# A minibinder against a Pseudomonas tail fiber assembly protein

## How the starting design sits

The target is a tail fiber assembly protein from Pseudomonas; the sequence shown may be one domain of it. The binder is a 70-residue minibinder.

Target sequence: MRDFIDTSNNSIWSFDDDVVFEIEEGIYTFYTASGVKVVNVPTTLAPYTPPVITPEEAAVIEKKRLWRVRQQDALVALVATDTVALRCFKAGVPYPQDWNEYTWALRDIISVEGGDPAAQFPIEPDYPANT

Starting binder sequence: SPPPPRYRVIVVPLRSGKEAVALGIPLDPNGEELPDDAEDARYVVNDSPDGPPRRLTRAEAERFIEELRR

This is the structural model for those sequences.
């Protein structure tokens, strides 16, 4: 594929590699491989080179992606704590402080943008006794 | 900001054989065709020299192509 950008609206137009182009007075004209003129192409097309991202920029993007994955993992873990709370309630056992702290640690992950995906994930406590 | 719209160009020969018409098929950022949405007029044809490109639904674009290939 060969890419052009429409400078009037920033849309990207991808042509098959066998499409030929010529430049006349700053305007790109396109032809099929057999030489047939392609019409109804915007006159505002210019060659498009995708932005090259630096290794630093790629690392920032990946860190944000990994943080969103961690947020999803925290949500799944938080939902799973509902069963433990229900079991404590049915057994007449108070919800333990370590489980309360765990659930709040999970909620902090879910609510924060741009956190550190390499930080230790909250550790699930031992299952509550006598439940 | 949303990513720029991206189109694959389909080149449809006219019956005369002297010209071919460009039609834009919408793509995702990976270069794959977007999922079908029959009501979404996302296909683009620039068939007016001074007017804006027309937007077509998938069904309209298919009819446009079939009419040119007849």
């Amino acid at each position: 594929m060969r890419d052009f950008i429409d400078t009037s609206n920033n849309s990207i137009w991808s042509f098959d590699d066998d499409v030929v182009f010529e430049i006349e007075e700053g305007i790109y004209t396109f032809y099929t491989a057999s030489g047939v003129k392609v019409v109804n192409v915007p006159t505002t097309l210019a060659p498009y080179t995708p932005p090259v991202i630096t290794p630093e920029e790629a690392a920032v993007i990946e860190k944000k992606r990994l943080w969103r994955v961690r947020q999803q993992d925290a949500l799944v873990a938080l939902v799973a704590t509902d069963t433990v709370a229900l079991r404590c309630f049915k057994a007449g056992v108070p919800y333990p402080q370590d489980w309360n702290e765990y659930t709040w640690a999970l909620r902090d992950i879910i609510s924060v943008e741009g956190g550190d995906p390499a930080a230790q994930f909250p550790i699930e406590p031992d299952y509550p006794a006598n439940t | 900001s949303p990513p720029p719209p991206r189109y694959r160009v389909i080149v449809v020969p006219l019956r005369s054989g002297k010209e071919a018409v460009a039609l834009g098929i919408p793509l995702d950022p990976n270069g794959e065709e977007l999922p079908d949405d029959a009501e979404d007029a996302r296909y683009v044809v620039n068939d007016s020299p001074d007017g804006p490109p027309r937007r077509l639904t998938r069904a309209e674009a298919e009819r446009f192509i079939e009419e040119l290939r007849r």

Every structure here is computed, and each change in binding is a structure prediction model's rating of that variant's interface; nothing has been measured in a laboratory.

The starting design lies along two stretches of the target. Binder strand 1 runs beside target residues 10–15: Pro5, Tyr7 and Val9 form backbone hydrogen bonds with the target's Ile12 and Ser14, while their side chains cover Ser11, Trp13, Ser14 and Phe15. Arg6 forms a salt bridge with the target's Asp3. Binder strand 2 runs beside target residues 37–39, where Ala20 and Ala22 form backbone hydrogen bonds with Lys37 and Val39. Val11 rests on the target's Val38, Val21 on Asn40, and Val44, from strand 3, on Trp13. This design is the first incumbent.

## The 37–38 loop and Tyr7

The first candidate carries D37N and A38E, both in a binder loop where neither old residue has a steady target contact. Its predicted binding is essentially unchanged, so the incumbent stays. Asn37 and Glu38 also find no steady partner, which probably explains the flat result.

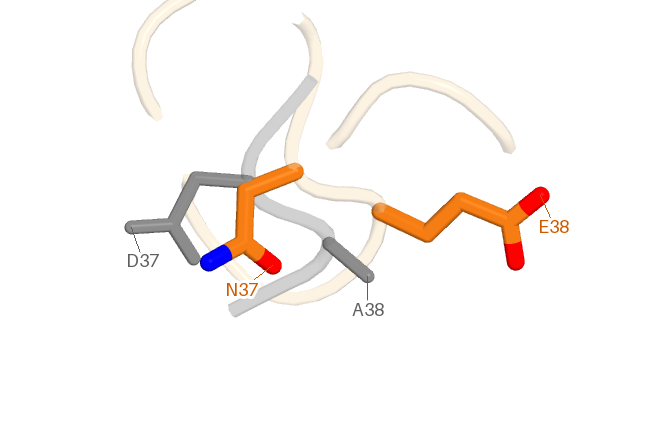
Close-up of D37N and A38E, old side chains gray and new ones orange; target residues would be blue, but none is close enough to be drawn. Here and below, any dashes link polar atoms that lie close in one sampled model; the text follows the consensus of the predictions, so the two can differ.

The next candidate combines Y7F in strand 1 with N46Q in a loop. Tyr7 covers the target's Ser11 and Trp13 and forms backbone hydrogen bonds with Ile12 and Ser14; Asn46 only grazes Asn40, Val41 and Pro42. Together the replacements are predicted to be neutral, and neither is kept. Phe7 retains the backbone bonds and the Ser11 contact, and Gln46 settles against Asn40 and Pro42. Phenylalanine keeps the aromatic ring, so the tyrosine hydroxyl is probably not essential.

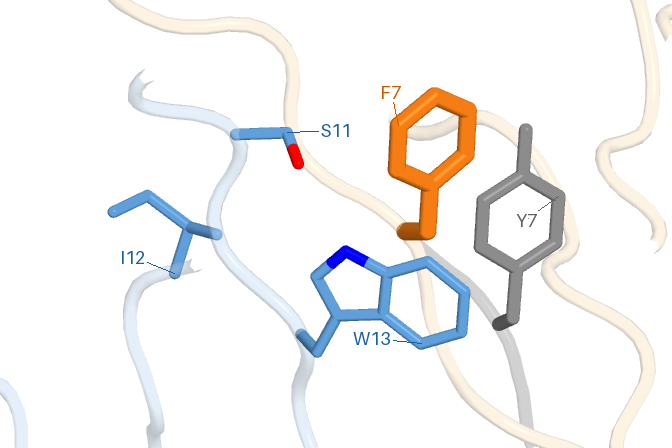
Close-up of Y7F beside the target's Ser11, Ile12 and Trp13.

## Strand 2 and its neighboring loops

Here R8M in strand 1 is paired with A20R in strand 2. Arg8 rests on the target's Met1, while Ala20 contributes backbone hydrogen bonds to Lys37 and Val39. The candidate ranks lower than the incumbent, which remains in place. Met8 still touches Met1, and Arg20 keeps the backbone bonds while reaching Thr32 and Val36. More contact evidently does not mean a better prediction; the bulk of arginine at position 20 may be a poor fit, though R8M could contribute.

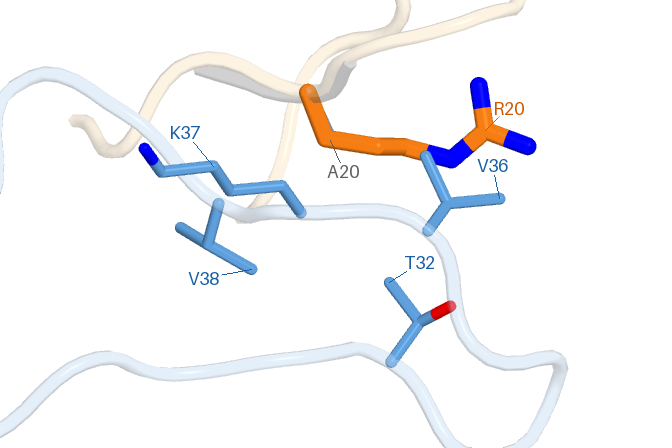
Close-up of A20R beside the target's Thr32, Val36, Lys37 and Val38.

E19Q and D47Y both fall in binder loops. Glu19 lies against the target's Val39, and Asp47 comes only lightly near Asn40. The pair leaves the modelled interface about level with the incumbent, and the design is not updated. Gln19 holds the same place on Val39, and Tyr47 gains a backbone hydrogen bond to Asn40. Since Val39 is uncharged, losing the charge of Glu19 probably matters little.

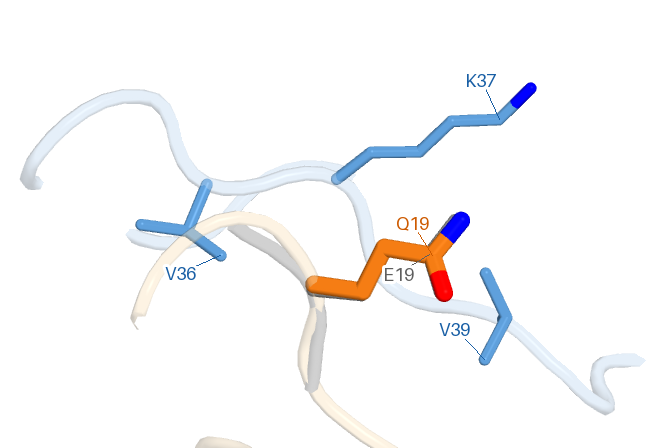
Close-up of E19Q beside the target's Val36, Lys37 and Val39.

## The middle of strand 1

The next replacements are V11P in strand 1 and A38E in the loop. Val11 packs against the target's Val38; Ala38 has no steady contact. This candidate ranks higher and becomes the new incumbent, carrying both Pro11 and Glu38 forward. Pro11 touches Thr32 as well as Val38, while Glu38 still contacts nothing steadily. Proline cannot donate a backbone hydrogen bond, but Val11 had none recorded with the target, so the exchange probably costs little there. A38E was neutral alongside D37N earlier, which points toward V11P without proving it.

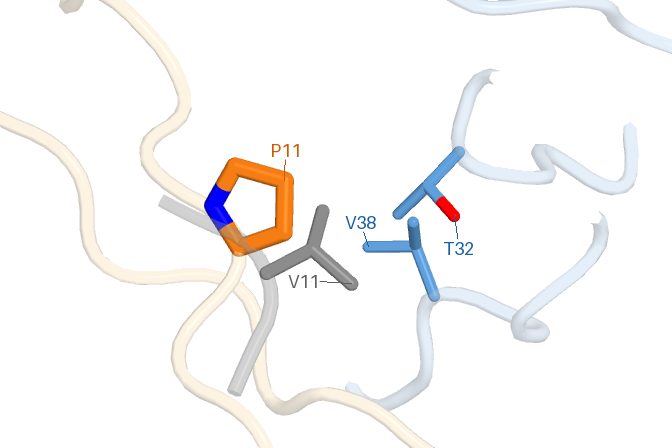
Close-up of V11P beside the target's Thr32 and Val38.

Against this new incumbent come Y7A and D47P. Tyr7 still covers Ser11 and Trp13, and Asp47 still skims Asn40. The modelled interface deteriorates, so both replacements are dropped. Ala7 keeps the backbone bonds to Ile12 and Ser14 but loses both side-chain contacts, even as Pro47 gains a backbone hydrogen bond to Asn40. The missing aromatic ring is a plausible cause, with D47P as a possible contributor.

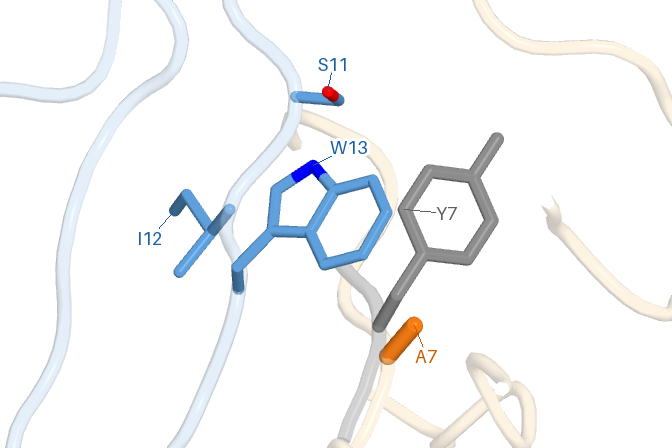
Close-up of Y7A beside the target's Ser11, Ile12 and Trp13.

## Around the target's Val39 and Asn40

V21I in strand 2 is combined with D47V in the nearby loop. Val21 packs on the target's Asn40, which Asp47 only brushes. Predicted binding is reduced, and the incumbent holds. Yet Ile21 still packs on Asn40, Val47 gains a backbone hydrogen bond to it, and the unchanged Asn46 adds contacts there too. The contacts do not explain the decline.

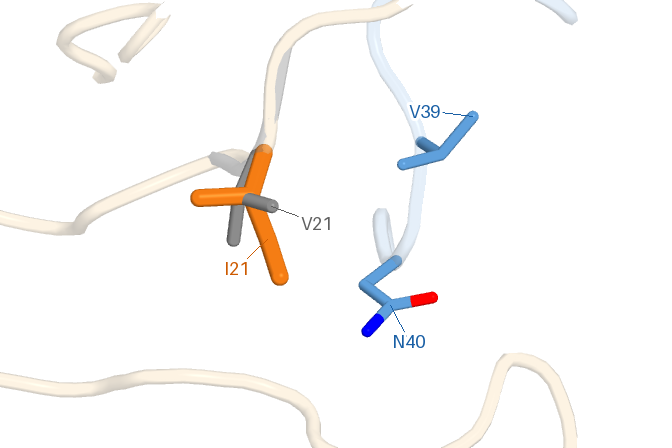
Close-up of V21I beside the target's Val39 and Asn40.

Two loop replacements follow, E19D and N46Y. Glu19 rests on the target's Val39, while Asn46 passes lightly by Asn40, Val41 and Pro42. The pair is predicted to be strongly deleterious and is discarded. The model no longer places the binder with confidence, so no new contacts can be read. Tyrosine is much larger than asparagine and may crowd this spot, but the shorter Asp19 arrived with it and the two effects cannot be separated.

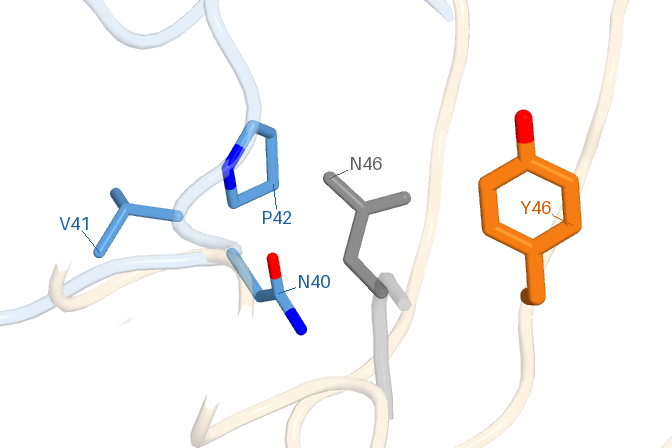
Close-up of N46Y, with the variant laid onto the earlier design's pose, near the target's Asn40, Val41 and Pro42.

## Pro5, position 20 and the flanking loops

This candidate has P5V, just before strand 1, and A20E in strand 2. Pro5 packs on the target's Ser11 and shares a backbone hydrogen bond with Ile12; Ala20 forms its backbone bonds with Lys37 and Val39. It ranks lower, leaving the incumbent unchanged. Val5 loses the Ser11 contact but keeps its backbone bond, and Glu20 adds contacts with Thr32 and Val36. Size at position 20 may again be the difficulty, although P5V is an equally open explanation.

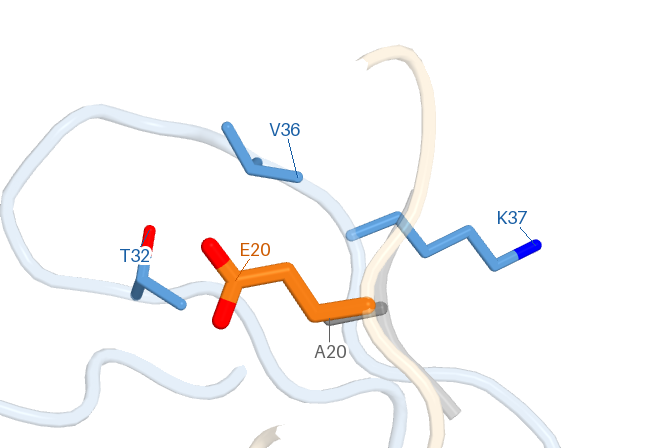
Close-up of A20E beside the target's Thr32, Val36 and Lys37.

L27I in strand 2 and D47E in the loop both alter residues at the margin of the interface: Leu27 just reaches the target's Ser14, and Asp47 just reaches Asn40. Predicted binding is unchanged, and neither replacement is adopted. Ile27 and Glu47 make the same slight approaches as before. Both are conservative swaps, leucine for isoleucine in size and aspartate for glutamate in charge, which fits the neutral result.

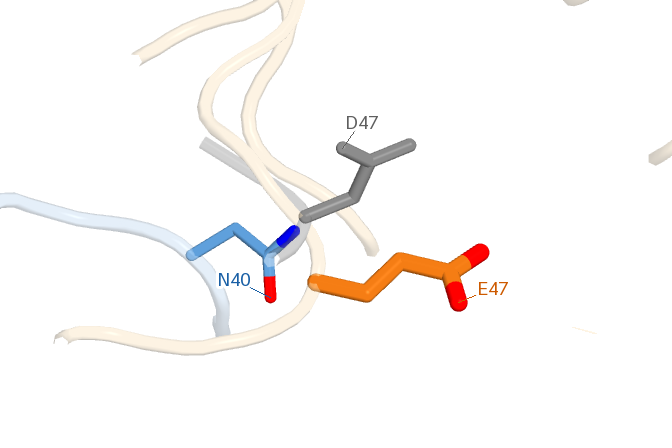
Close-up of D47E, with the old binder laid onto the new pose, near the target's Asn40.

Next, A20F joins N30D. Ala20 offers the target only its backbone bonds, and Asn30, in a loop, comes faintly near Arg65. The modelled interface worsens, and the incumbent survives. Phe20 keeps the backbone bonds and spreads over Thr32, Val36 and Val38, while Pro11 loses Thr32. Asp30 shifts its faint approach to Ile61. Even a greasy side chain on greasy neighbors does not help here, consistent with a limit on size at position 20, though N30D is also present.

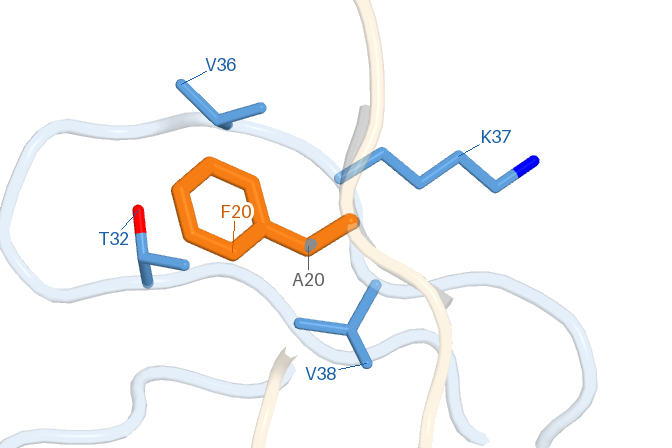
Close-up of A20F beside the target's Thr32, Val36, Lys37 and Val38.

## Strand 1 and the surroundings of Trp13

R6K in strand 1 comes with V44M in strand 3. In the incumbent, Arg6 forms a salt bridge with the target's Asp3, packs on Ile12 and hydrogen-bonds to Ser14; Val44 packs on Trp13. The candidate is predicted to be deleterious, so Arg6 and Val44 remain. Lys6 preserves the salt bridge and the Ile12 contact but not the Ser14 bond, and Met44 still touches Trp13. Losing that bond may contribute, since charge alone is conserved, but V44M cannot be excluded.

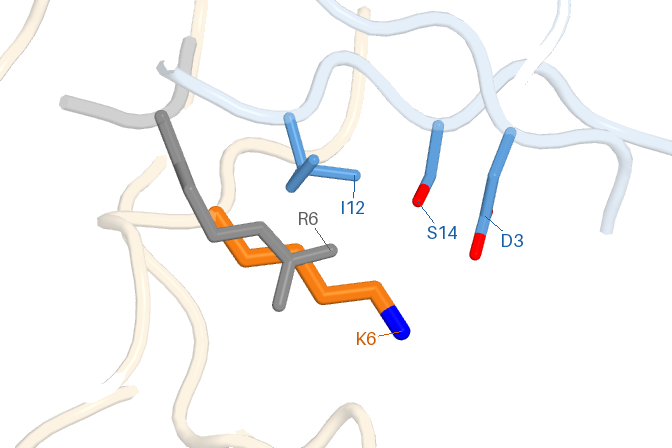
Close-up of R6K beside the target's Asp3, Ile12 and Ser14.

Y7T and V21K change one residue in each of the paired strands. Tyr7 covers the target's Ser11 and Trp13, and Val21 packs on Asn40. Predicted binding falls sharply, and both are rejected. With no trustworthy placement of the binder, there are no new contacts to interpret. Threonine lacks an aromatic ring, which may be part of the problem, but the new charge of Lys21 is a second candidate cause.

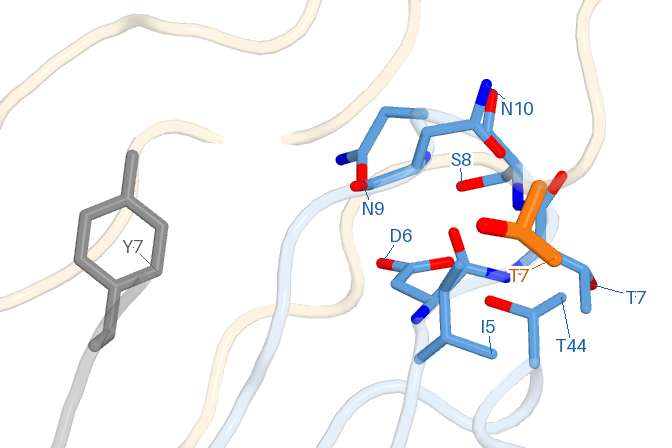
Close-up of Y7T, with the variant laid onto the earlier design's pose, near target residues Ile5 to Asn10 and Thr44.

V9A in strand 1 now accompanies A20E in strand 2. Val9 packs on the target's Trp13 and Phe15 and forms a backbone bond with Ser14; Ala20 again supplies only backbone bonds. The combination ranks lower, and the incumbent is retained. Ala9 keeps Phe15 and the backbone bond but loses Trp13, while Glu20 reaches Thr32 and Val36. Less hydrophobic surface at position 9 may hurt, as may the larger residue at position 20.

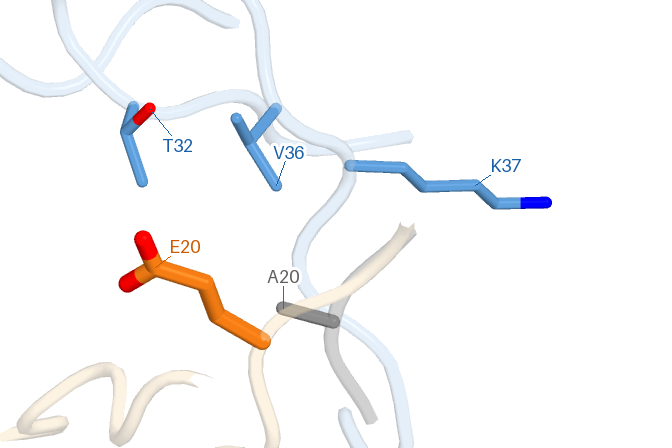
Close-up of A20E, here accompanying V9A, beside the target's Thr32, Val36 and Lys37.

The following candidate combines G24D in strand 2 with D47Q. Gly24 has no steady target contact, and Asp47 only skims Asn40. The modelled interface is worse, so neither replacement passes forward. Asp24 now packs on Trp13, but Val44 loses that same residue and Val21 loses Asn40; Gln47 gains a backbone hydrogen bond to Asn40. A charged side chain in place of hydrophobic Val44 on Trp13 is a plausible drawback.

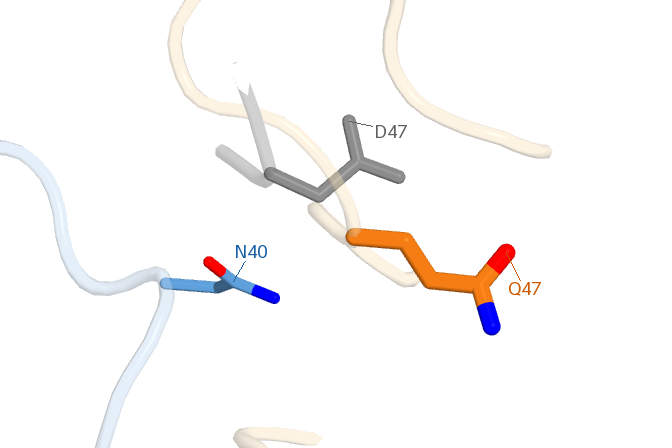
Close-up of D47Q beside the target's Asn40.

## The center of strand 2

A22M and L27I both lie in strand 2. Ala22 forms a backbone hydrogen bond with the target's Val39, and Leu27 barely reaches Ser14. This candidate improves predicted binding and becomes the incumbent, so Met22 and Ile27 are carried forward. Met22 packs on Trp13, Phe15, Val38 and Val41, a largely hydrophobic group that should suit its long, nonpolar side chain. There are costs: Pro11 loses Val38, Val21 loses Asn40, and Asp28 comes close to the like-charged Glu62. L27I was neutral beside D47E, so Met22 is the likelier contributor.

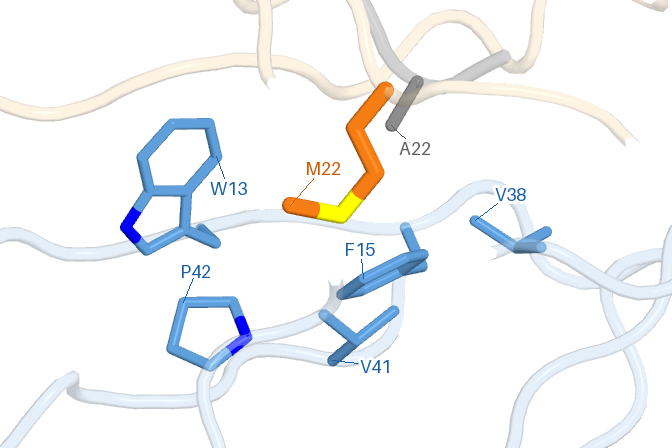
Close-up of A22M, with the old binder laid onto the new pose, beside the target's Trp13, Phe15, Val38, Val41 and Pro42.

M22A now returns position 22 to alanine, alongside D37N in the loop. Met22 covers its four target neighbors, while Asp37 has no steady contact. The result is about level with the incumbent, which therefore keeps Met22 and Asp37. Ala22 gives up the hydrophobic contacts but recovers the backbone bond to Val39. Asn37 packs on Gln72, and its side chain hydrogen-bonds to the backbone of Arg68. These gains may offset the loss of methionine, but the pairing leaves the value of each uncertain.

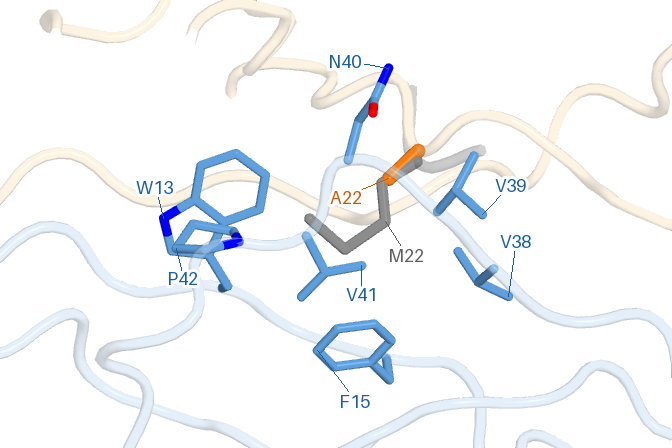
Close-up of M22A beside the target's Trp13, Phe15, Val38 to Val41 and Pro42.

## The 37–39 loop

With Met22 in place, D37N is combined with E39P. Neither Asp37 nor Glu39 has a steady target contact. The candidate ranks higher and becomes the incumbent, with both replacements kept. Asn37 packs on Arg68 and Gln72 and its side chain hydrogen-bonds to the backbone of Arg68. Pro39 touches nothing steadily, but the neighboring Glu38, carried since V11P, now forms a salt bridge with Arg68. Opposite charges make that contact a reasonable source of the gain, though the shares of D37N and E39P remain unresolved.

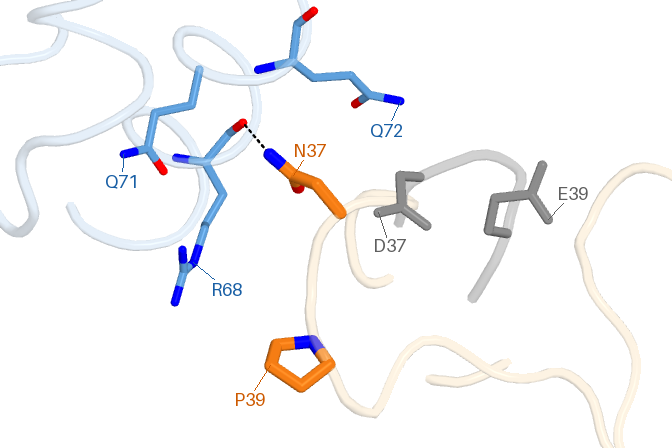
Close-up of D37N and E39P, with the old binder laid onto the new pose, beside the target's Arg68, Gln71 and Gln72.

## The final complex

That incumbent is the overall best. It combines V11P, A22M, L27I, D37N, A38E and E39P, and it ranks far better than the starting design in the predictions.

Final binder sequence: SPPPPRYRVIPVPLRSGKEAVMLGIPIDPNGEELPDNEPDARYVVNDSPDGPPRRLTRAEAERFIEELRR

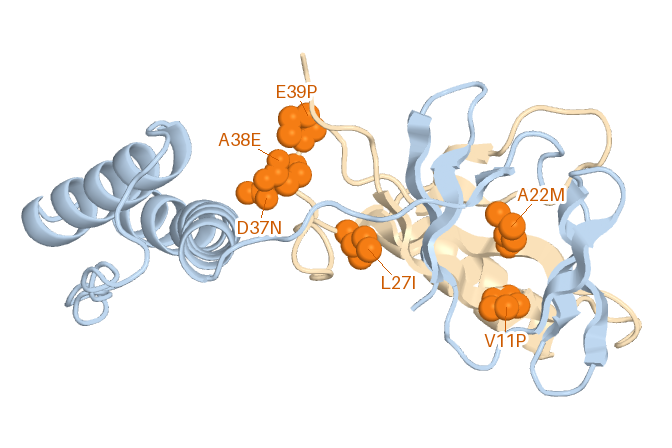
The whole final complex, target pale blue and binder pale orange, with side chains that differ from the start shown as orange spheres.

## What this target wants from a binder

The predictions favor a binder that pairs its backbone with target residues 12, 14, 37 and 39, then fills the spaces between with well-sized side chains. Position 7 appears to want an aromatic ring: phenylalanine is tolerated, while alanine and threonine accompany losses. Position 9 probably benefits from valine's hydrophobic surface on Trp13, and position 6 from arginine, although each was tested only with a second replacement.

Position 20 is best kept small. Arginine, glutamate and phenylalanine all gain contacts there, yet every candidate carrying one ranks lower, always with a partner change. At position 11, proline is favored, with some doubt because A38E came with it. Position 22 accepts a long hydrophobic side chain, but methionine's benefit is unproven, since the return to alanine with D37N was neutral.

Near the target's Arg68, the predictions favor Asn37 and an acidic residue at position 38, though Glu38 helps visibly only once it reaches that arginine. Around Asn40, keeping Val21 and Asn46 is the cautious choice: isoleucine or lysine at 21 and tyrosine at 46 all appear in weaker candidates, while glutamine at 46 is neutral. Position 47 gives no clear preference.

Above all, new contacts are not a goal in themselves. Several candidates gain them and still rank lower, so size, charge and the contacts lost elsewhere deserve equal attention.